The target was an acyl carrier protein from Burkholderiales.

Target sequence: MSNVENKVGAITLEQVAEVVAKRFKLKIERIVEEATLEELGFDSLSQVDLALLLEKKLDIKIPDAELAKINSIGDILQFANAELV

Starting minibinder: SQDARDYFALLMLARRVLNGETFEAVRDSMYDTLMGSSLKVAEKFEDVIKKFIKTLEEDPDDPELDRLYIKKLKEIKPFVRETVKEKRKKNPNN

Modelled complex:
Amino acid sequence: MSNVENKVGAITLEQVAEVVAKRFKLKIERIVEEATLEELGFDSLSQVDLALLLEKKLDIKIPDAELAKINSIGDILQFANAELV
Amino acid sequence: SQDARDYFALLMLARRVLNGETFEAVRDSMYDTLMGSSLKVAEKFEDVIKKFIKTLEEDPDDPELDRLYIKKLKEIKPFVRETVKEKRKKNPNN
């Protein structure tokens, strides 16, 4: 059964930080909710890589229009958890 | 700005290919978007593809996924390169 997490608060900072840190070779302590993607060193295409990573590893599917609005790790968490409601 | 919108559209076409669509499925849309964009945008897109390939080749994290991405990006790259060359011939004000 495909299940990202339990129904409420299924996507945690820890889950996102783990897959992001591994993929992009970042220190996991840098990946906090207030961290912007720009501060973490993401550029245009690495943001595409990030969106693909989230989809493949965490089943977080960010539409193109919403991806344009994502600026921080916290934005990812808000989007992911809003979609569960 | 229009440049930002055009560049983002190109990135989303690349996203479709990296996410599993064939390059053939997006090729006409990518051509039209590149030709309709400024030369600056088209060159920026070519540059970012080259940098992404280099990053994946030099510092792989997930070898199977990275090889797939490299394969797909290497399909896109020569097409974009040729389209940028075509734009330069048609647009004397780079």
């Amino acid at each position: 059964m495909s299940n990202v997490e339990n129904k409420v608060g299924a996507i945690t900072l820890e889950q996102v930080a783990e897959v992001v840190a591994k993929r992009f070779k970042l220190k996991i302590e840098r990946i906090v909710e207030e961290a912007t993607l720009e501060e973490l060193g993401f550029d245009s295409l690495s943001q595409v890589d990030l969106a693909l990573l989230l989809e493949k590893k965490l089943d977080i599917k960010i539409p193109d229009a919403e991806l344009a609005k994502i600026n921080s790790i916290g934005d990812i968490l808000q989007f992911a958890n809003a979609e569960l409601v | 700005s229009q440049d930002a919108r055009d560049y983002f559209a190109l990135l989303m076409l690349a996203r479709r290919v990296l996410n599993g669509e064939t390059f053939e499925a997006v090729r006409d849309s990518m051509y039209d978007t590149l030709m309709g964009s400024s030369l600056k945008v088209a060159e920026k897109f070519e540059d970012v593809i080259k940098k992404f390939i280099k990053t994946l080749e030099e510092d792989p994290d997930d070898p199977e996924l990275d090889r797939l991405y490299i394969k797909k990006l290497k399909e896109i790259k020569p097409f974009v390169r040729e389209t940028v060359k075509e734009k330069r011939k048609k647009n004397p004000n780079n």

All structures and binding effects described here were computed, and none was measured.

The first trial, Tyr69Gln, replaced a ring on the binder's fourth helix that rested against target Leu52. Set against the parent, here the starting design, the variant was predicted to bind far worse. It yielded no reliable model of the complex, but polar glutamine probably covered the leucine poorly.

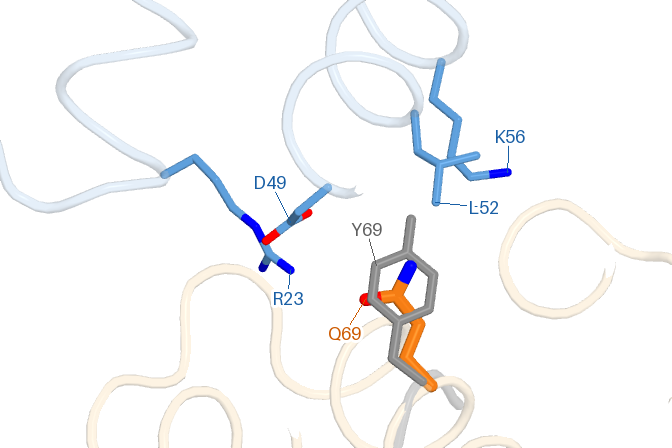
Tyr69Gln overlaid on the parent's pose near target Asp49 and Leu52, with the old side chain gray, the new one orange and target residues blue. The close-ups each come from a single predicted structure, whose polar contacts are dashed; only those that persist from model to model count as bonds in the text.

Arg15Phe changed a first-helix residue that touched target Val48, hydrogen-bonded to the backbone of Ile62 and formed a salt bridge with Asp64. Given this swap, the binder was expected to bind much more weakly. Its placement became uncertain. Phenylalanine can supply nonpolar contact, but it has neither a charge nor a hydrogen-bond donor, which likely explained the loss.

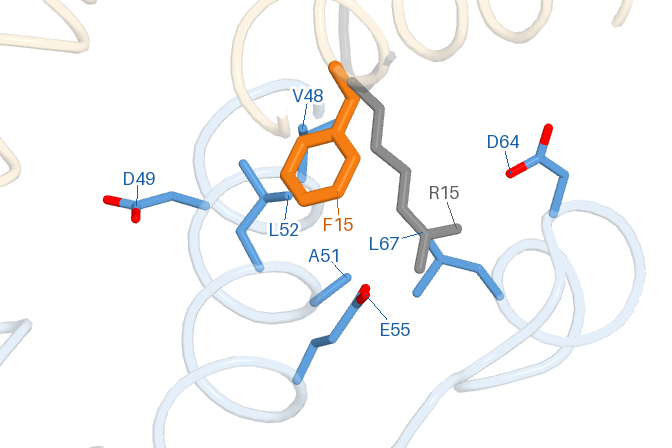
Arg15Phe overlaid on the parent's pose near target Val48, Glu55 and Asp64.

Tyr69His put a different ring in place of the tyrosine lying against target Leu52. The thing to know was that it greatly weakened the predicted interaction. Again no dependable pose emerged. Histidine and glutamine are both smaller and less hydrophobic than tyrosine, suggesting that this parent needed a broad, largely nonpolar surface there.

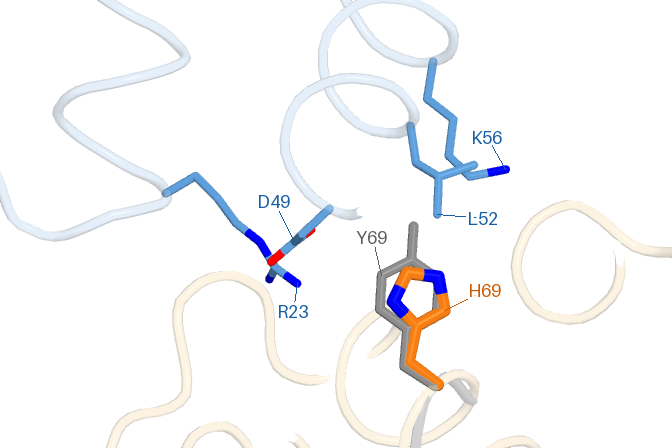
Tyr69His overlaid on the parent's pose near target Asp49 and Leu52.

Asn19Tyr altered a first-helix residue that touched target Leu52 and hydrogen-bonded to Glu55. Compared with the parent, it was predicted to reduce affinity sharply. The complex could not be modelled with confidence, though the bulky ring may have been unable to fit where the compact amide sat.

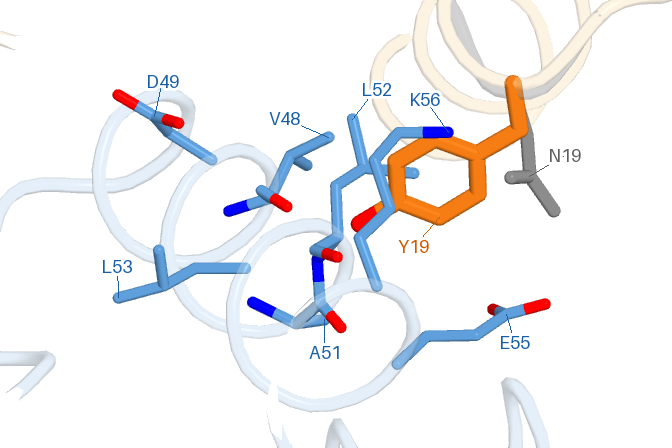
Asn19Tyr overlaid on the parent's pose near target Leu52 and Glu55.

Phe8Asn removed a first-helix ring that lay across target Asp64 and Ala68. On a quick pass, the prediction was that it hurt binding. The asparagine made no lasting contact with the target, presumably because it was too short to reach the surface the ring had covered.

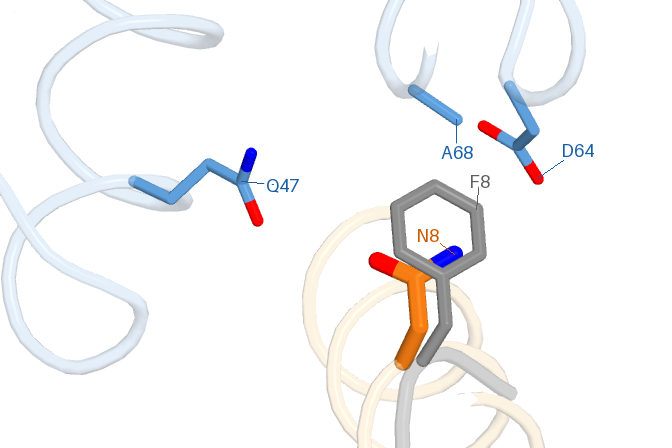
Phe8Asn beside target Asp64 and Ala68.

Arg15Val/Leu56Pro changed both the arginine that engaged target Val48, Ile62 and Asp64 and a third-helix leucine that only grazed target Arg23. Against the parent, its computed binding was far inferior, and no trustworthy pose was found. Valine could not make the arginine's polar bonds, and proline tends to disrupt helices, so either swap could have been responsible.

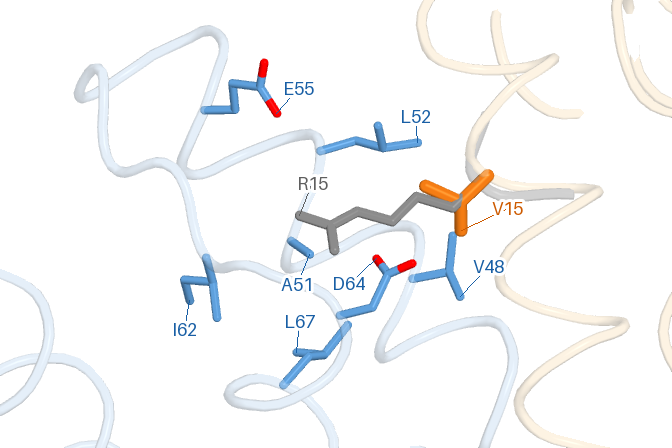
Arg15Val overlaid on the parent's pose near target Val48, Ile62 and Asp64.

Phe8Leu/Leu18Ala trimmed two first-helix residues, the ring on target Asp64 and Ala68 and a leucine on target Leu52. With these swaps, the binder was expected to bind far worse. The model did not settle on a clear arrangement. Shrinking both side chains may have left gaps at the interface, though their effects could not be separated.

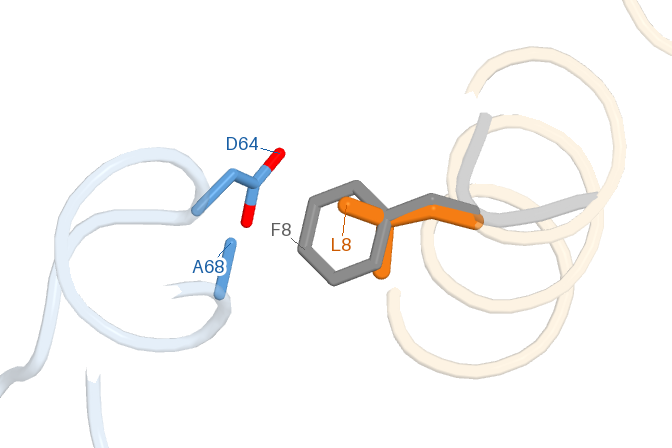
Phe8Leu overlaid on the parent's pose near target Asp64 and Ala68.

Phe8Ile/Leu65Glu replaced the same ring over Asp64 and Ala68, along with a fourth-helix leucine that touched target Lys56. The pair severely weakened the modelled interaction and left the pose unresolved. Glutamate could in principle pair with a lysine, but no benefit showed in this combination. The result fitted a preference for phenylalanine at binder position 8 without isolating it.

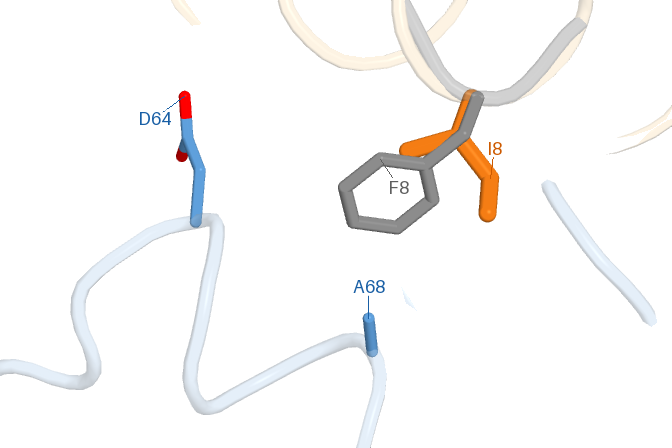
Phe8Ile overlaid on the parent's pose near target Asp64 and Ala68.

Val48Tyr enlarged the binder's own Val48, a third-helix residue in contact with target Leu45. Relative to the parent, it was predicted to lower affinity by a wide margin. There was no credible pose to inspect, but a tyrosine probably crowded a space suited to a small side chain.

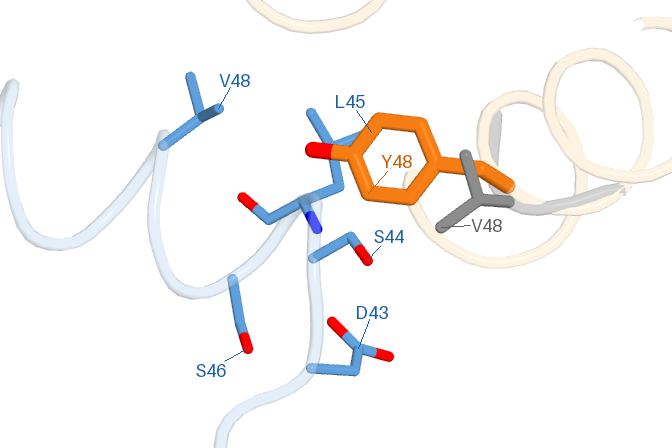
Val48Tyr overlaid on the parent's pose near target Asp43 and Leu45.

Lys44Glu reversed the charge of a third-helix residue that had no consistent contact with the target. Here the prediction was that it helped binding greatly, and the variant became the parent. The glutamate made no stable contact either, and binder Tyr69 lost its contact with target Leu52, so the contacts did not explain the gain. An indirect effect on the binder's own structure was one possibility.

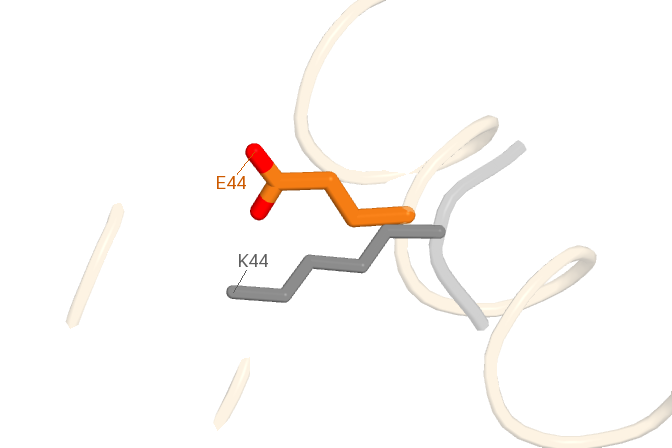
Lys44Glu, with no target residue close enough to be drawn.

Ala14Val added bulk to a first-helix residue that just brushed target Leu45. Set against the new parent, its predicted binding was superior, and the swap was carried forward with Lys44Glu. The valine now sat firmly against Leu45. Its extra methyl groups likely filled a small gap, extending the hydrophobic cover that binder Leu11 and Val48 gave that leucine.

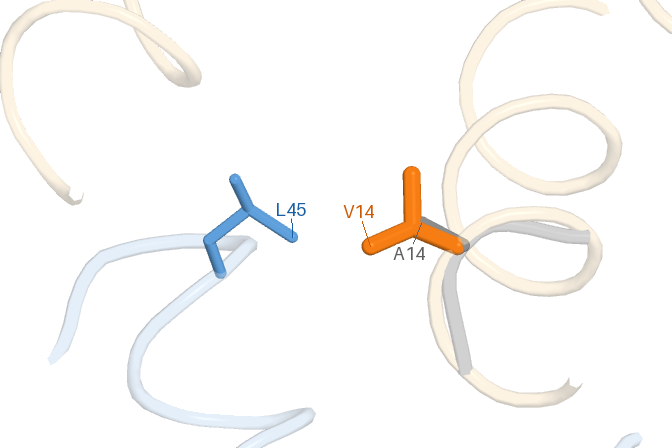
Ala14Val beside target Leu45.

Leu11Met exchanged a branched first-helix side chain, which rested on target Ser44 and Leu45, for a longer, flexible one. With it, the binder was expected to bind much less well. The methionine kept Ser44 but traded Leu45 for target Val48. Elsewhere, binder Tyr69 regained Leu52, while binder Asp59 lost its backbone hydrogen bond to target Lys25. Leucine's shape probably suited Leu45 better, so being hydrophobic was not enough.

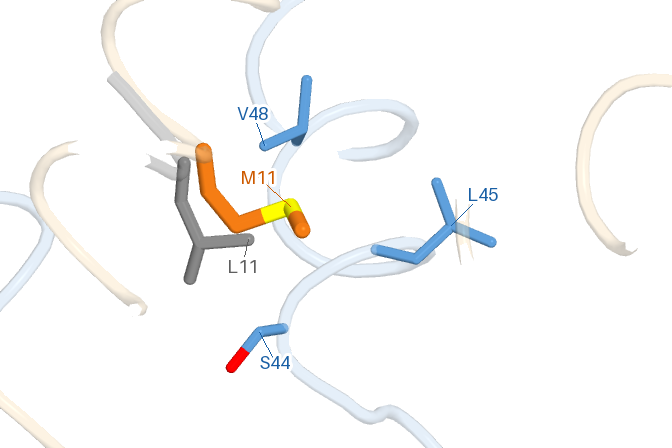
Leu11Met beside target Ser44, Leu45 and Val48.

Leu65Arg placed a charge on the fourth helix, where the leucine by now only skimmed target Lys56. The swap markedly weakened the computed interaction. The arginine formed a salt bridge with target Asp49 and touched Leu53, but it also came close to the positive Arg23. Binder Arg15 gained contact with Leu52 and a salt bridge to Glu55. Meanwhile, binder Asp61 lost its salt bridges to Lys22 and Arg23, and binder Asp59 lost its backbone bond to Lys25. Loosening this loop's hold on the target's basic patch apparently cost more than the new contacts returned.

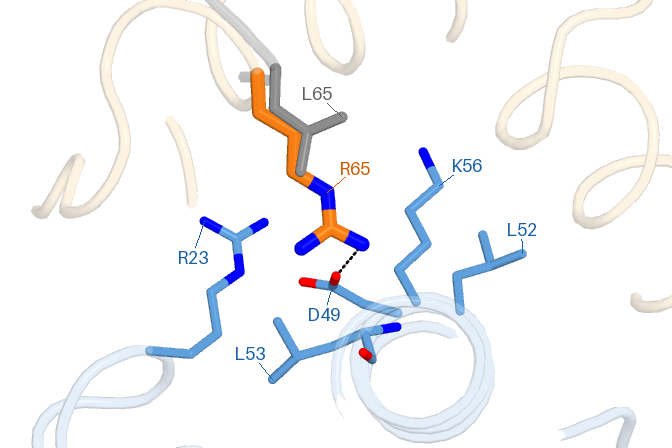
Leu65Arg beside target Arg23, Asp49 and Leu53.

Val48Phe substituted a purely nonpolar ring for the binder valine against target Leu45. Compared with the parent, it was predicted to cut affinity steeply, and it could not be placed reliably on the target. Since tyrosine had fared similarly, the trouble was more likely the ring's size than tyrosine's hydroxyl.

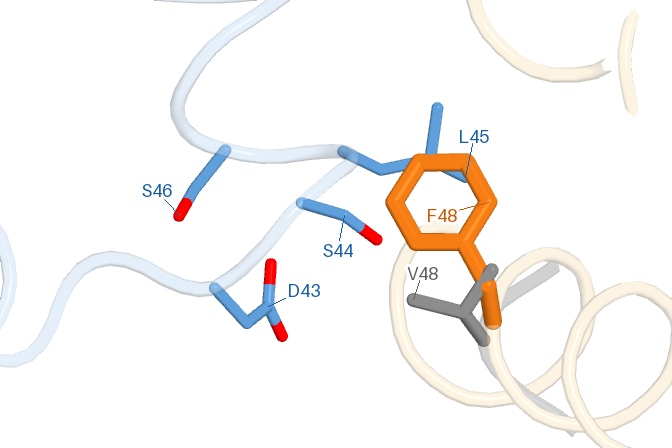
Val48Phe overlaid on the parent's pose near target Ser44 and Leu45.

Phe52Arg/Asp61Ser replaced a third-helix ring that touched target Leu45 and Asp49, and a loop aspartate that lay against Arg23 and formed salt bridges with it and Lys22. In the prediction, the pair helped binding, and this variant became the parent. Binder Arg52 kept the ring's contacts, reached Ser46 and formed a salt bridge with Asp49, although it sat near the like-charged Arg23. Binder Ser61 hydrogen-bonded to both the backbone and side chain of Arg23, and touched Lys25. Binder Tyr69 gained contact with Asp49, while binder Asp59 lost its backbone bond to Lys25.

Arginine's long stem may have preserved the nonpolar contact while its tip paired with the acid, and serine's hydrogen bonds may have made up for the lost salt bridges. Neither swap was tried alone, so the credit belonged to the pair.

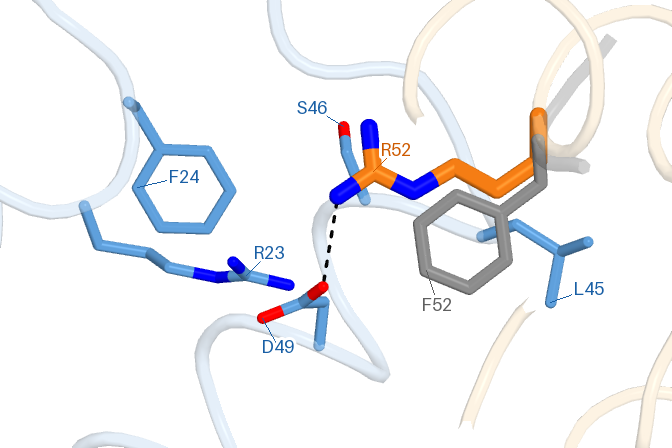
Phe52Arg beside target Arg23, Leu45, Ser46 and Asp49.

Asp59Glu lengthened a binder loop residue that lay against target Lys25 and formed a salt bridge with it. Set against the parent, its predicted binding was about the same, and the parent was kept. The glutamate made only glancing contact with Lys25, which suggested that this salt bridge contributed little.

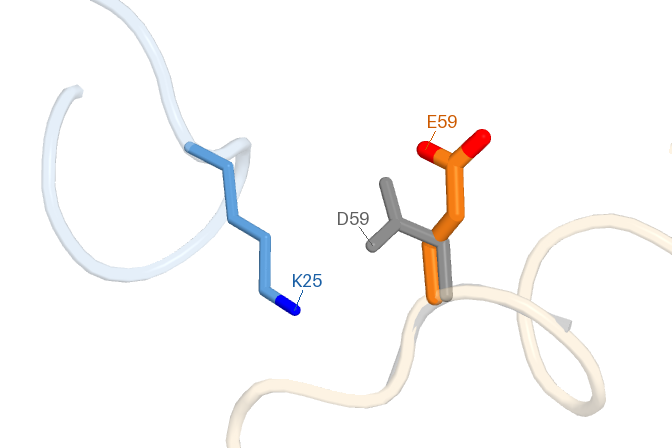
Asp59Glu beside target Lys25.

The best design overall was Ala14Val/Lys44Glu/Phe52Arg/Asp61Ser. It had a confidently modelled interface and was predicted to bind far better than the starting design.

Final sequence: SQDARDYFALLMLVRRVLNGETFEAVRDSMYDTLMGSSLKVAEEFEDVIKKRIKTLEEDPSDPELDRLYIKKLKEIKPFVRETVKEKRKKNPNN

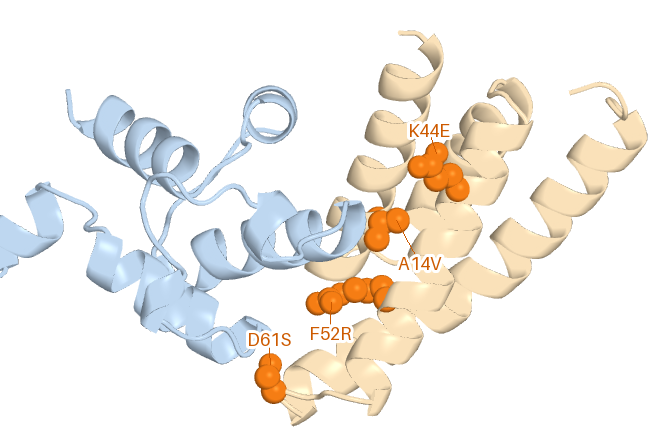
The final complex, with the target pale blue, the binder pale orange and the side chains that differ from the start as orange spheres.

Taken together, the predictions favored closely fitted hydrophobic cover for target Leu45, supplied by leucine at binder position 11 and valines at 14 and 48. Around target Asp64, they favored Phe8, which also reached Ala68, and Arg15, with its salt bridge and its hydrogen bond to the Ile62 backbone. Binder Leu18 and Asn19 covered target Leu52, and Tyr69 was preferred over smaller polar residues, although it ended up against Asp49. Binder Tyr7 and Met12 contacted target Ser44 and Leu67 respectively, but were never varied.

On the polar side, the predictions favored binder Arg52 and Ser61 together, facing target Asp49 and Arg23. Binder position 59 tolerated either acid, and position 44 did much better with glutamate than lysine, for reasons the contacts did not reveal. The swaps to avoid were aromatic rings at binder positions 15, 19 and 48, methionine at 11, a small polar residue at 8, and arginine at 65, where a new salt bridge came at the expense of the loop's hold on target Lys22, Arg23 and Lys25.